# Mutating an antibody Fv against a bacterial DUF1858 protein

The target was a bacterial DUF1858 domain-containing protein, possibly a single domain of it. All structures and outcomes here were predicted by a model, and none was measured in a lab.

Target sequence: MEITKDISIEELVEQVPEAVSFLREKGIVCIICGEPVWGTLYEIASQKGFSDLEIEELVEGIARLKDKG

Starting Fv: VH: QVQLVQSGAEVKKPGASVKVSCKGSGYDFTDDAIHWVRQAPGQRLEWIGEIHPEYSTAKYNQKFKGRVTLTVDISASTAYMELSSLRSEDTAVYYCARLEKDPNGLYRLAIWGQGTLVTVSS VL: DVVMTQSPLSLPVTPGEPASISCRSSQSLVSLFGRTYLNWYLQKPGQSPQLLIYGVSNRESGVPDRFSGSGSGTDFTLKISRVEAEDVGVYYCMQITHQPTTFGQGTKVEIK

Folding the sequences together gives this model.
Amino acid sequence: MEITKDISIEELVEQVPEAVSFLREKGIVCIICGEPVWGTLYEIASQKGFSDLEIEELVEGIARLKDKG
Amino acid sequence: QVQLVQSGAEVKKPGASVKVSCKGSGYDFTDDAIHWVRQAPGQRLEWIGEIHPEYSTAKYNQKFKGRVTLTVDISASTAYMELSSLRSEDTAVYYCARLEKDPNGLYRLAIWGQGTLVTVSS
Amino acid sequence: DVVMTQSPLSLPVTPGEPASISCRSSQSLVSLFGRTYLNWYLQKPGQSPQLLIYGVSNRESGVPDRFSGSGSGTDFTLKISRVEAEDVGVYYCMQITHQPTTFGQGTKVEIK
């Protein structure tokens, strides 16, 4: 399944576990109290102040992580 | 052909509001963010904000906090910029522009509207 | 906010000769993922800005090859190898790496 900015955090963590630490390093927390946070990558990153351009770069970075795994 | 077409010139009094429209055609309007930029006479360009049509999520230059509202109407393929509490300093040409990705994934603002002159005078 | 500083602000040129415009940013324009979103625009009188160069050195489709961009980090240059009469106008550098997006003061290029 292709990684897009519309992916839910739940799906993202399942498909690309390495994204959890990648996003944490960029200031985005995917898991709180053992549960994936509600929302899409776009929604969560926007709430953290990321621009639309920066969110597209996050998607690209996560896609590269998936290809390695 | 990809185009952004803006609404016509406006003349307003101080304290009023203005709403400028930007209609996109020739592409899927929900694909890309629309940016708003203005240029006062003889001045450099100034970024107002951006809005992503699919999410209707707007991000603003702090300079305009509380006075600007960006919205979209997806069914009309149109973005709007509303600026309230107008002052003479808000006299400018207002542009919309589309954030686009080149074939290699590199983003830029390539397609701009024709501009909308907003004049604020008493 | 990232301050963009252009030099010179006025550039009279003789057609057929080269021209060079400098743009310096107050902080690095390299994104978290290693890309540099520094763009160059030409604005002719009464017109919208026209994209010339994006991502430091990439020419937009339809832009003549006499225009080239270079630089890295905080220092960038636009060069016109042979200026033509149609190249007159105000040139702006612009960065979209950091929000808010910011522009240089402009460099007015005119025929002397």
């Amino acid at each position: 399944m292709e990684i897009t900015k519309d992916i839910s955090i739940e799906e993202l963590v399942e498909q690309v576990p390495e994204a959890v630490s990648f996003l944490r390093e960029k200031g985005i927390v995917c898991i709180i109290c053992g549960e994936p946070v509600w929302g899409t990558l776009y929604e969560i990153a926007s709430q953290k102040g990321f621009s639309d351009l920066e969110i597209e770069e996050l998607v690209e970075g996560i896609a590269r992580l998936k290809d390695k795994g | 052909q990809v185009q952004l077409v803006q609404s016509g010139a406006e003349v307003k009094k101080p304290g009023a509001s203005v709403k400028v429209s930007c209609k996109g055609s020739g592409y899927d309007f929900t694909d890309d963010a629309i940016h708003w930029v203005r240029q006062a006479p003889g001045q450099r360009l100034e970024w107002i904000g951006e809005i992503h049509p699919e999410y209707s999520t707007a991000k603003y230059n702090q300079k305009f906090k509380g006075r600007v509202t960006l919205t979209v109407d997806i069914s009309a393929s149109t973005a709007y910029m509303e600026l309230s509490s107008l002052r003479s300093e808000d006299t400018a040409v207002y542009y919309c522009a589309r954030l686009e990705k080149d074939p290699n994934g590199l983003y830029r603002l390539a397609i701009w509207g024709q501009g909308t002159l907003v004049t604020v005078s008493s | 906010d990232v301050v963009m500083t252009q030099s010179p602000l006025s550039l009279p040129v003789t057609p057929g000769e080269p021209a060079s415009i400098s743009c310096r940013s107050s902080q690095s324009l390299v994104s978290l993922f290693g890309r540099t979103y520094l763009n160059w625009y030409l604005q002719k009188p009464g017109q919208s800005p026209q994209l010339l160069i994006y991502g430091v050195s990439n020419r937009e489709s339809g832009v003549p090859d006499r225009f080239s961009g270079s630089g890295s980090g905080t220092d960038f240059t636009l060069k016109i190898s042979r200026v033509e009469a149609e190249d007159v106008g105000v040139y702006y550098c612009m960065q979209i790496t950091h929000q808010p997006t910011t522009f240089g003061q402009g460099t007015k290029v005119e025929i002397k």

HC and LC denote the binder's heavy and light chains. Residues are numbered sequentially along each chain, not by an antibody scheme.

The starting design sat against a largely acidic helix of the target and the loop before it. HC Ala33, Glu50, His52 and Lys59 surrounded target Asp52, with the lysine forming a salt bridge, while HC His52, Tyr55 and Thr57 lay against target Tyr42. Both chains met at target Leu53, through HC Leu99 and Tyr107 and LC Tyr37 and Ile96. Farther along the helix, LC Ser31 and Tyr37 hydrogen-bonded to target Glu57, and LC Arg35 paired with target Glu60.

## Round 1: HC E54N

HC E54N, in CDR-H2, left predicted affinity about the same. The glutamate had sat near the like charge of target Asp6, whereas asparagine made no steady contact, and HC His52 stopped touching target Asp52. Relieving that repulsion apparently offered little, and the mutation was not kept.

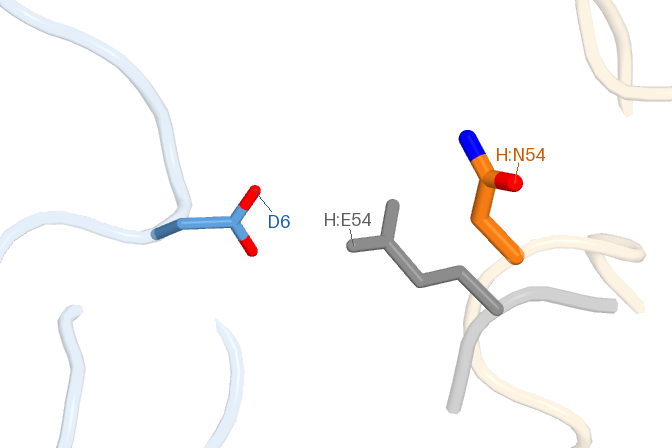
HC E54N beside target Asp6, with the old side chain in gray, the new one in orange and the target in blue. Throughout, dashed lines are the polar contacts of just the one model drawn; only those that persist from model to model count as bonds in the text.

## Round 2: HC A33D, E50P, Y55V and K59S

With HC A33D, E50P, Y55V and K59S together, predicted affinity fell. The original residues had contacted target Asp6, Tyr42, Ser46, Phe50 and Asp52, but the variant could not be placed reliably. Removing a salt bridge to target Asp52 while adding an acid beside it was a plausible cause, though no mutation was isolated. The starting Fv remained the working design.

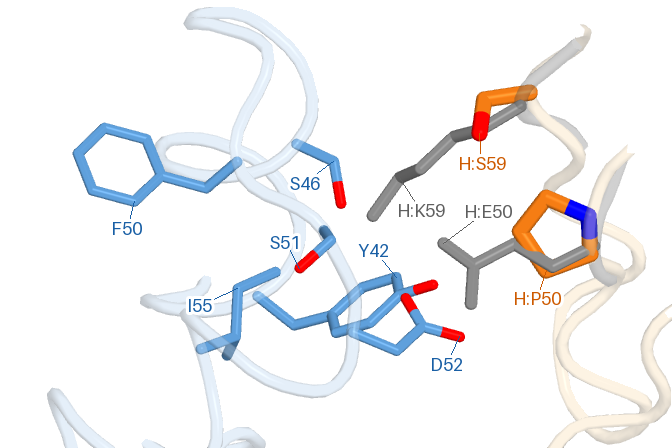
HC K59S and E50P, laid onto the earlier design's pose, near target Tyr42, Ser46, Phe50 and Asp52.

## Round 3: LC L32H

LC L32H, in CDR-L1, made the design less likely to bind, by the model. Leucine had only grazed target Lys26 and Glu57, and the histidine variant had no dependable pose. Such slight contacts did not explain the loss. Leucine stayed.

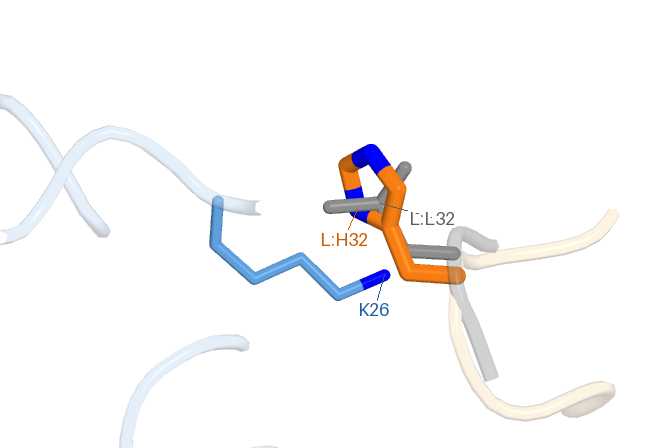
LC L32H next to target Lys26.

## Round 4: HC A33T

Predicted affinity rose with HC A33T, in CDR-H1. Alanine had simply rested against target Asp52. Threonine kept that contact and added a hydrogen bond, and HC Glu50 gained one to the same residue's backbone. A hydroxyl on a short side chain probably supplied a partner for the carboxylate without crowding it. This became the working design.

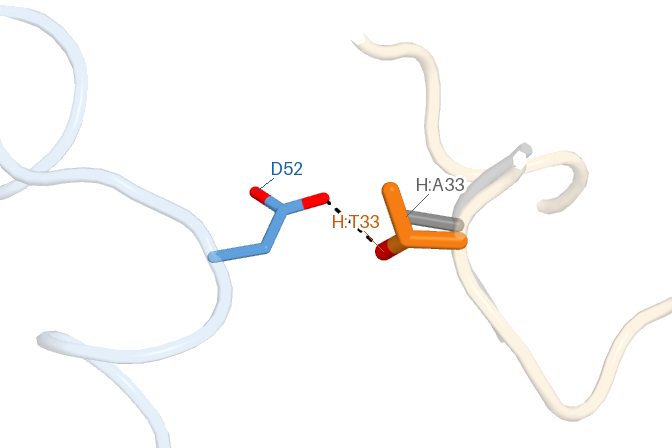
HC A33T beside target Asp52.

## Round 5: LC R35K

LC R35K, in CDR-L1, produced no clear change in predicted affinity. Arginine had paired with target Glu60 while lying near the like charge of target Arg64, and lysine bridged both target Glu57 and Glu60. Among other shifts, the LC Leu32 backbone gained a hydrogen bond to target Lys26, while LC Ser31 lost its bond to target Glu57. Gains and losses may have cancelled, and arginine was retained.

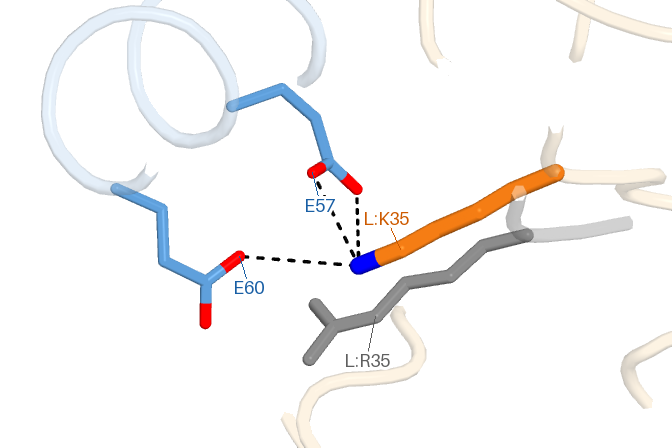
LC R35K with target Glu57 and Glu60.

## Round 6: LC T97R

Predicted affinity was lower for LC T97R, in CDR-L3. Threonine had made only marginal contact with target Glu54. Arginine could in principle pair with that acid, but the model found no convincing placement for the variant, perhaps because the long side chain did not fit. The mutation was dropped.

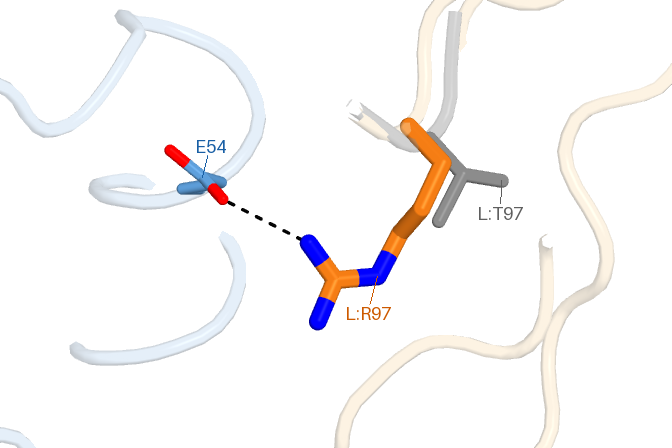
LC T97R near target Glu54.

## Round 7: LC T97N

With LC T97N, predicted affinity held steady. Asparagine, like threonine, scarcely reached target Glu54. Elsewhere, LC Leu32 gained a backbone hydrogen bond to target Glu57 and took over from LC Phe33 against target Leu58. A compact polar residue seemed sufficient here, and the working design was unchanged.

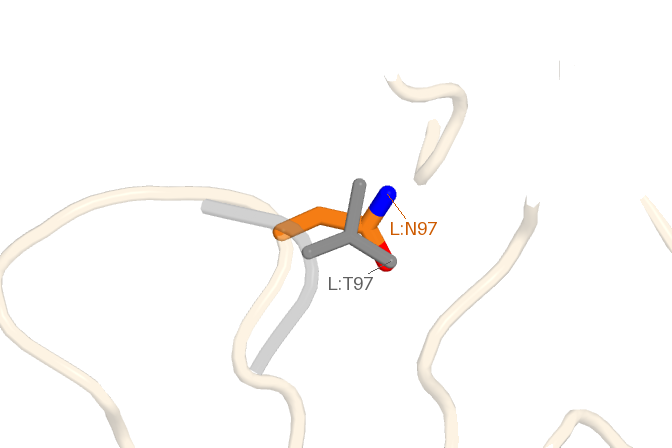
LC T97N, with no target residue close enough to be drawn.

## Round 8: HC K59N and L99Y, LC R35T and Y37M

Combining HC K59N and L99Y with LC R35T and Y37M made predicted affinity fall sharply. The replaced residues had provided salt bridges to target Asp52 and Glu60, hydrogen bonds to target Ser46, Phe50 and Glu57, and packing around target Leu53. No trustworthy pose emerged. Stripping charged and polar partners from an acidic surface probably hurt, although the individual costs were unresolved. All four were discarded.

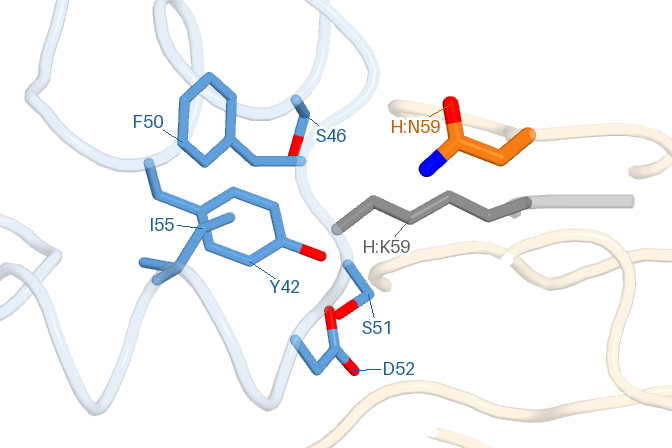
HC K59N among target Tyr42, Ser46, Phe50 and Asp52.

## Round 9: LC S31R

LC S31R left the design far less likely to bind, by the model. This CDR-L1 serine had hydrogen-bonded to target Glu57, and the variant's position was too uncertain to read contacts from. The same bond had disappeared in round 5 without a net penalty, so arginine's bulk was the likelier problem. Serine was kept.

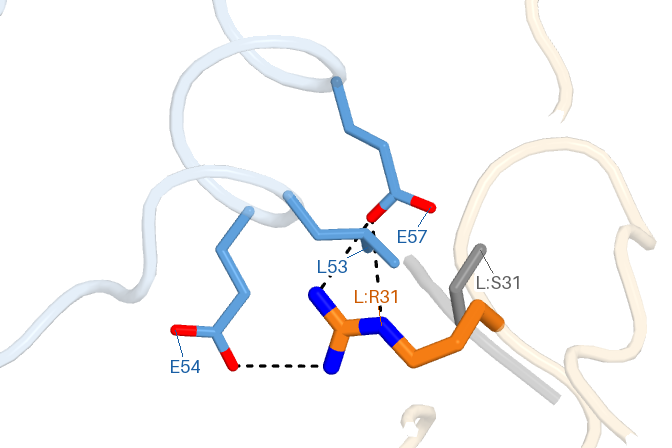
LC S31R near target Leu53, Glu54 and Glu57.

## Round 10: HC T33Q

HC T33Q lowered predicted affinity. Threonine had both touched and hydrogen-bonded to target Asp52, while the glutamine variant did not settle into a reliable pose. Since glutamine can also donate hydrogen bonds, the result suggested that length and geometry mattered. Threonine remained.

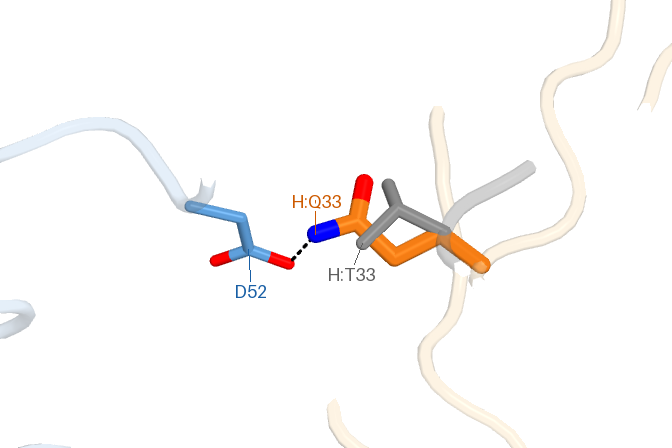
HC T33Q beside target Asp52.

## Round 11: HC Y107L

Predicted affinity was higher with HC Y107L, in CDR-H3. Leucine covered target Leu53 and Glu56, just as tyrosine had. The new contacts appeared in CDR-H2, where HC His52 met target Lys5 and Tyr42, and HC Glu54 formed a salt bridge with that lysine. The smaller aliphatic side chain may have suited the target's leucine and let the heavy chain settle closer. It entered the working design.

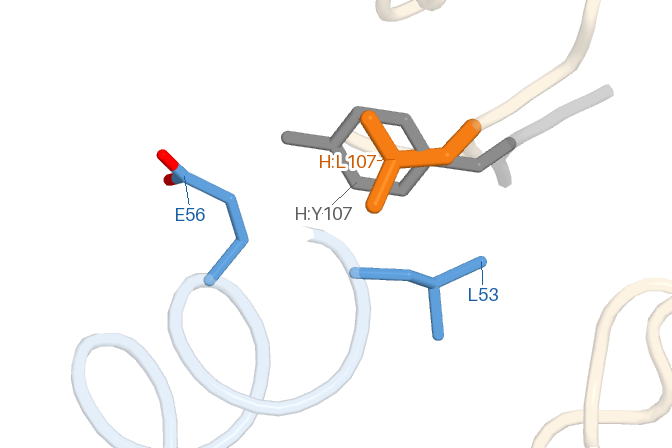
HC Y107L against target Leu53 and Glu56.

## Round 12: HC T57I

HC T57I, in CDR-H2, made the design more likely to bind, by the model. Both side chains lay against target Tyr42, and HC His52 lost its contact with target Asp52, so the contacts alone did not explain the gain. Isoleucine may have offered the aromatic ring a better nonpolar surface. The mutation was carried forward.

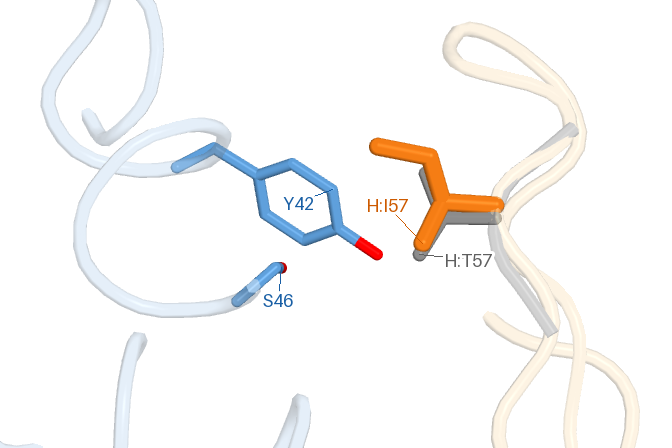
HC T57I with target Tyr42 and Ser46.

## Round 13: HC Y55F

After HC Y55F, predicted affinity was essentially unchanged. This CDR-H2 tyrosine had hydrogen-bonded to target Asp6 and Thr40 and touched target Asp6, Tyr42 and Glu43. Phenylalanine gave up the hydrogen bonds but lay against target Lys5, Asp6 and Tyr42. The hydroxyl appeared dispensable, though the working design kept tyrosine.

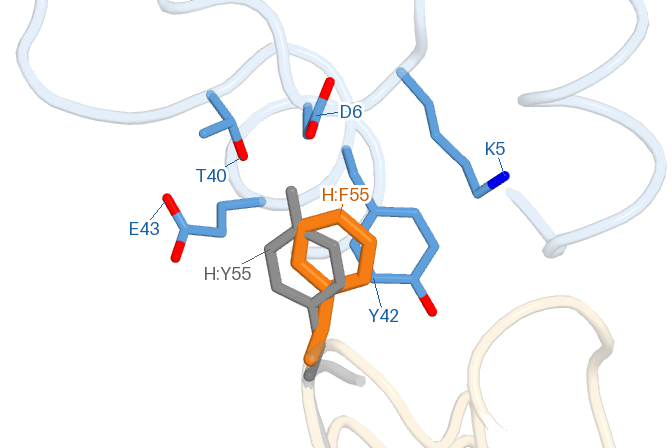
HC Y55F among target Lys5, Asp6, Thr40, Tyr42 and Glu43.

## Round 14: HC E54K

The charge reversal HC E54K left the design about as likely to bind, by the model. Glutamate had paired with target Lys5 while lying near target Asp6. Lysine paired with the aspartate instead, and HC His52 regained contact with target Asp52. With opposite charges adjacent on the target, this position seemed indifferent to acidic, basic or neutral polar residues. Glutamate stayed.

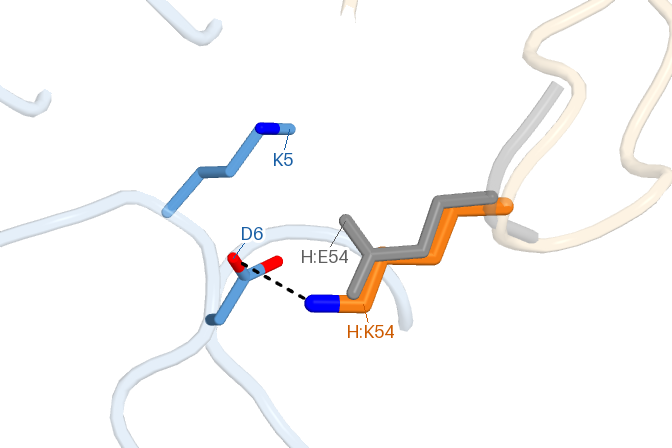
HC E54K beside target Lys5 and Asp6.

## Round 15: HC E50H

Predicted affinity fell steeply with HC E50H, in CDR-H2. Despite their like charges, the glutamate had touched target Asp52 and hydrogen-bonded to its backbone. Histidine kept only the packing, and LC Gln99 lost contact with target Ser51. The backbone bond and glutamate's fit probably outweighed any repulsion. The mutation was rejected.

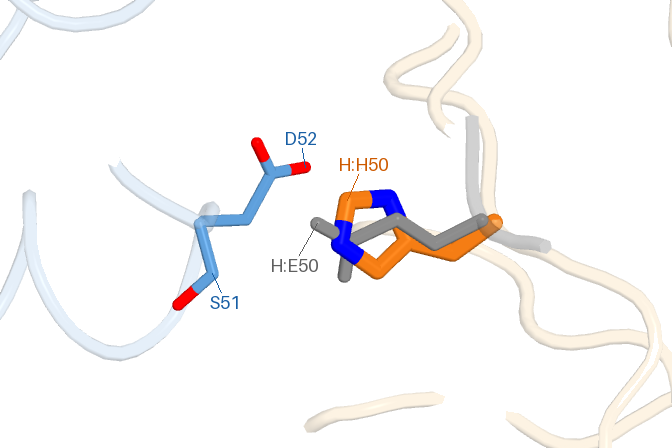
HC E50H near target Ser51 and Asp52.

## Round 16: LC Y37I

LC Y37I, in CDR-L1, gave much lower predicted affinity. Tyrosine had spanned target Leu53 and Glu57 and hydrogen-bonded to the glutamate, whereas isoleucine reached only the leucine. The position appeared to need the ring's reach, its hydroxyl or both, so tyrosine was retained.

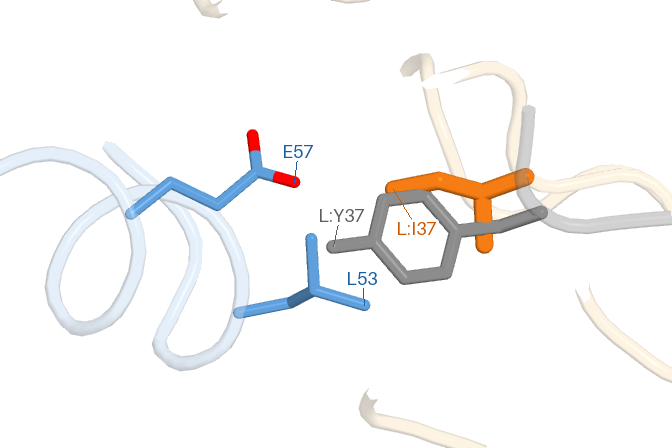
LC Y37I with target Leu53 and Glu57.

## Round 17: LC L32D, F33M, R35K and I96L

When LC L32D, F33M, R35K and I96L were introduced together, predicted affinity rose. LC Asp32 replaced glancing contacts with a salt bridge to target Lys26 and a backbone hydrogen bond to target Glu57. LC Phe33 had lain against target Phe22, Glu57, Leu58 and Gly61. Methionine instead ran along target Glu57, Glu60, Gly61 and Arg64, with backbone hydrogen bonds to target Glu57 and Arg64.

LC Lys35 kept the salt bridge to target Glu60 without the close approach to target Arg64, and LC Leu96 preserved the CDR-L3 contact with target Leu53. Better charge matching and a flexible methionine may have helped CDR-L1 follow the helix. No single mutation could be credited, and R35K alone had been neutral in an earlier background. All four joined the working design.

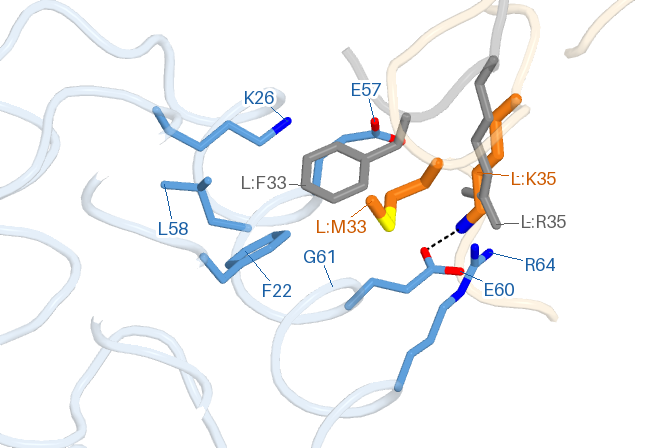
LC F33M and R35K near target Phe22, Lys26, Glu57, Glu60 and Arg64.

## Round 18: HC T33Y and H52K, LC S31N and M33Y

HC T33Y and H52K with LC S31N and M33Y made the design much less likely to bind, by the model. HC Tyr33 still touched target Asp52 but hydrogen-bonded to target Glu56 instead, and HC Lys52 brought a like charge near target Lys5. LC Asn31 kept the bond to target Glu57. LC Tyr33 lay against target Phe22 and Glu57, without methionine's backbone bonds, and LC Leu96 lost target Leu53.

These changes presumably outweighed the gains, which included a salt bridge from LC Lys35 to target Glu57, but their effects could not be separated. None of the mutations was kept.

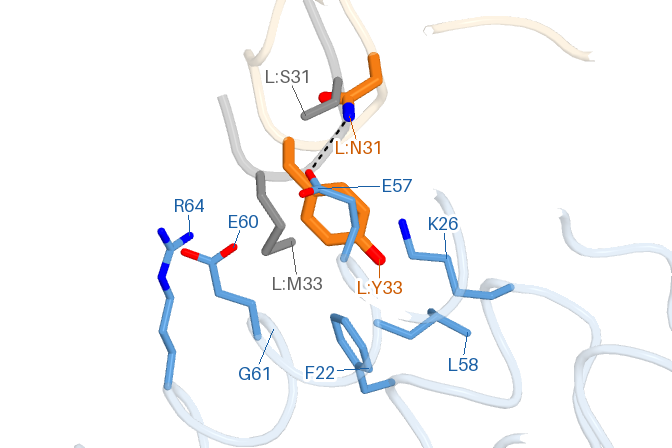
LC M33Y and S31N near target Phe22, Lys26, Glu57, Glu60 and Arg64.

## The final design

The best design was the one from round 17, with far higher predicted affinity than the start and a confidently modelled interface. It carried HC A33T, T57I and Y107L, and LC L32D, F33M, R35K and I96L. In its modelled complex, HC Lys101 also formed a salt bridge with target Glu56 and HC Ile57 reached target Ser46, while HC Glu54 no longer paired with target Lys5.

Final Fv: VH: QVQLVQSGAEVKKPGASVKVSCKGSGYDFTDDTIHWVRQAPGQRLEWIGEIHPEYSIAKYNQKFKGRVTLTVDISASTAYMELSSLRSEDTAVYYCARLEKDPNGLLRLAIWGQGTLVTVSS VL: DVVMTQSPLSLPVTPGEPASISCRSSQSLVSDMGKTYLNWYLQKPGQSPQLLIYGVSNRESGVPDRFSGSGSGTDFTLKISRVEAEDVGVYYCMQLTHQPTTFGQGTKVEIK

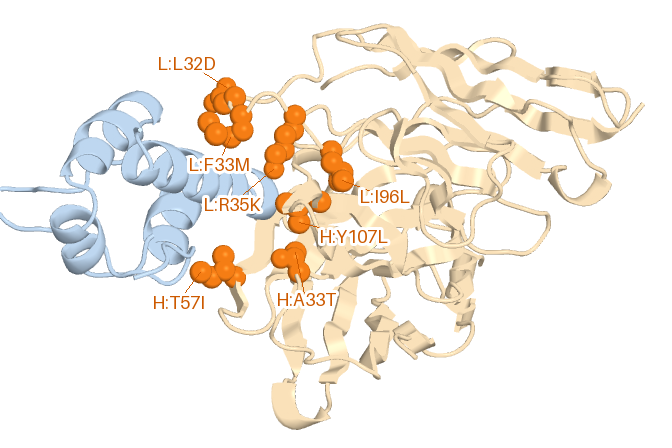
The whole final complex, with the target in pale blue, the binder in pale orange and the side chains that differ from the start as orange spheres.

## What this target wants from a binder

The predictions favored closely fitted polar partners for target Asp52 and Glu57. Around the aspartate, these were a short hydrogen-bond donor at HC Thr33, a backbone acceptor at HC Glu50 and a positive charge at HC Lys59, although the lysine was changed only in groups. At the glutamate, they were the small LC Ser31 and the long, hydroxyl-bearing ring of LC Tyr37.

Aliphatic side chains were favored at HC 107, against target Leu53, and at HC 57, against target Tyr42. In the light chain, the model preferred as a set an acid facing target Lys26, a methionine along the helix, a lysine facing target Glu60 and a leucine against target Leu53. The charge at HC 54 and the hydroxyl at HC 55 mattered little.

The predictions disfavored arginine at LC 31 or 97, histidine at HC 50 or LC 32, glutamine at HC 33 and isoleucine at LC 37. On this acidic surface, simply adding positive charge or removing negative charge did not raise predicted affinity, and side-chain size and hydrogen-bond geometry appeared to count for more.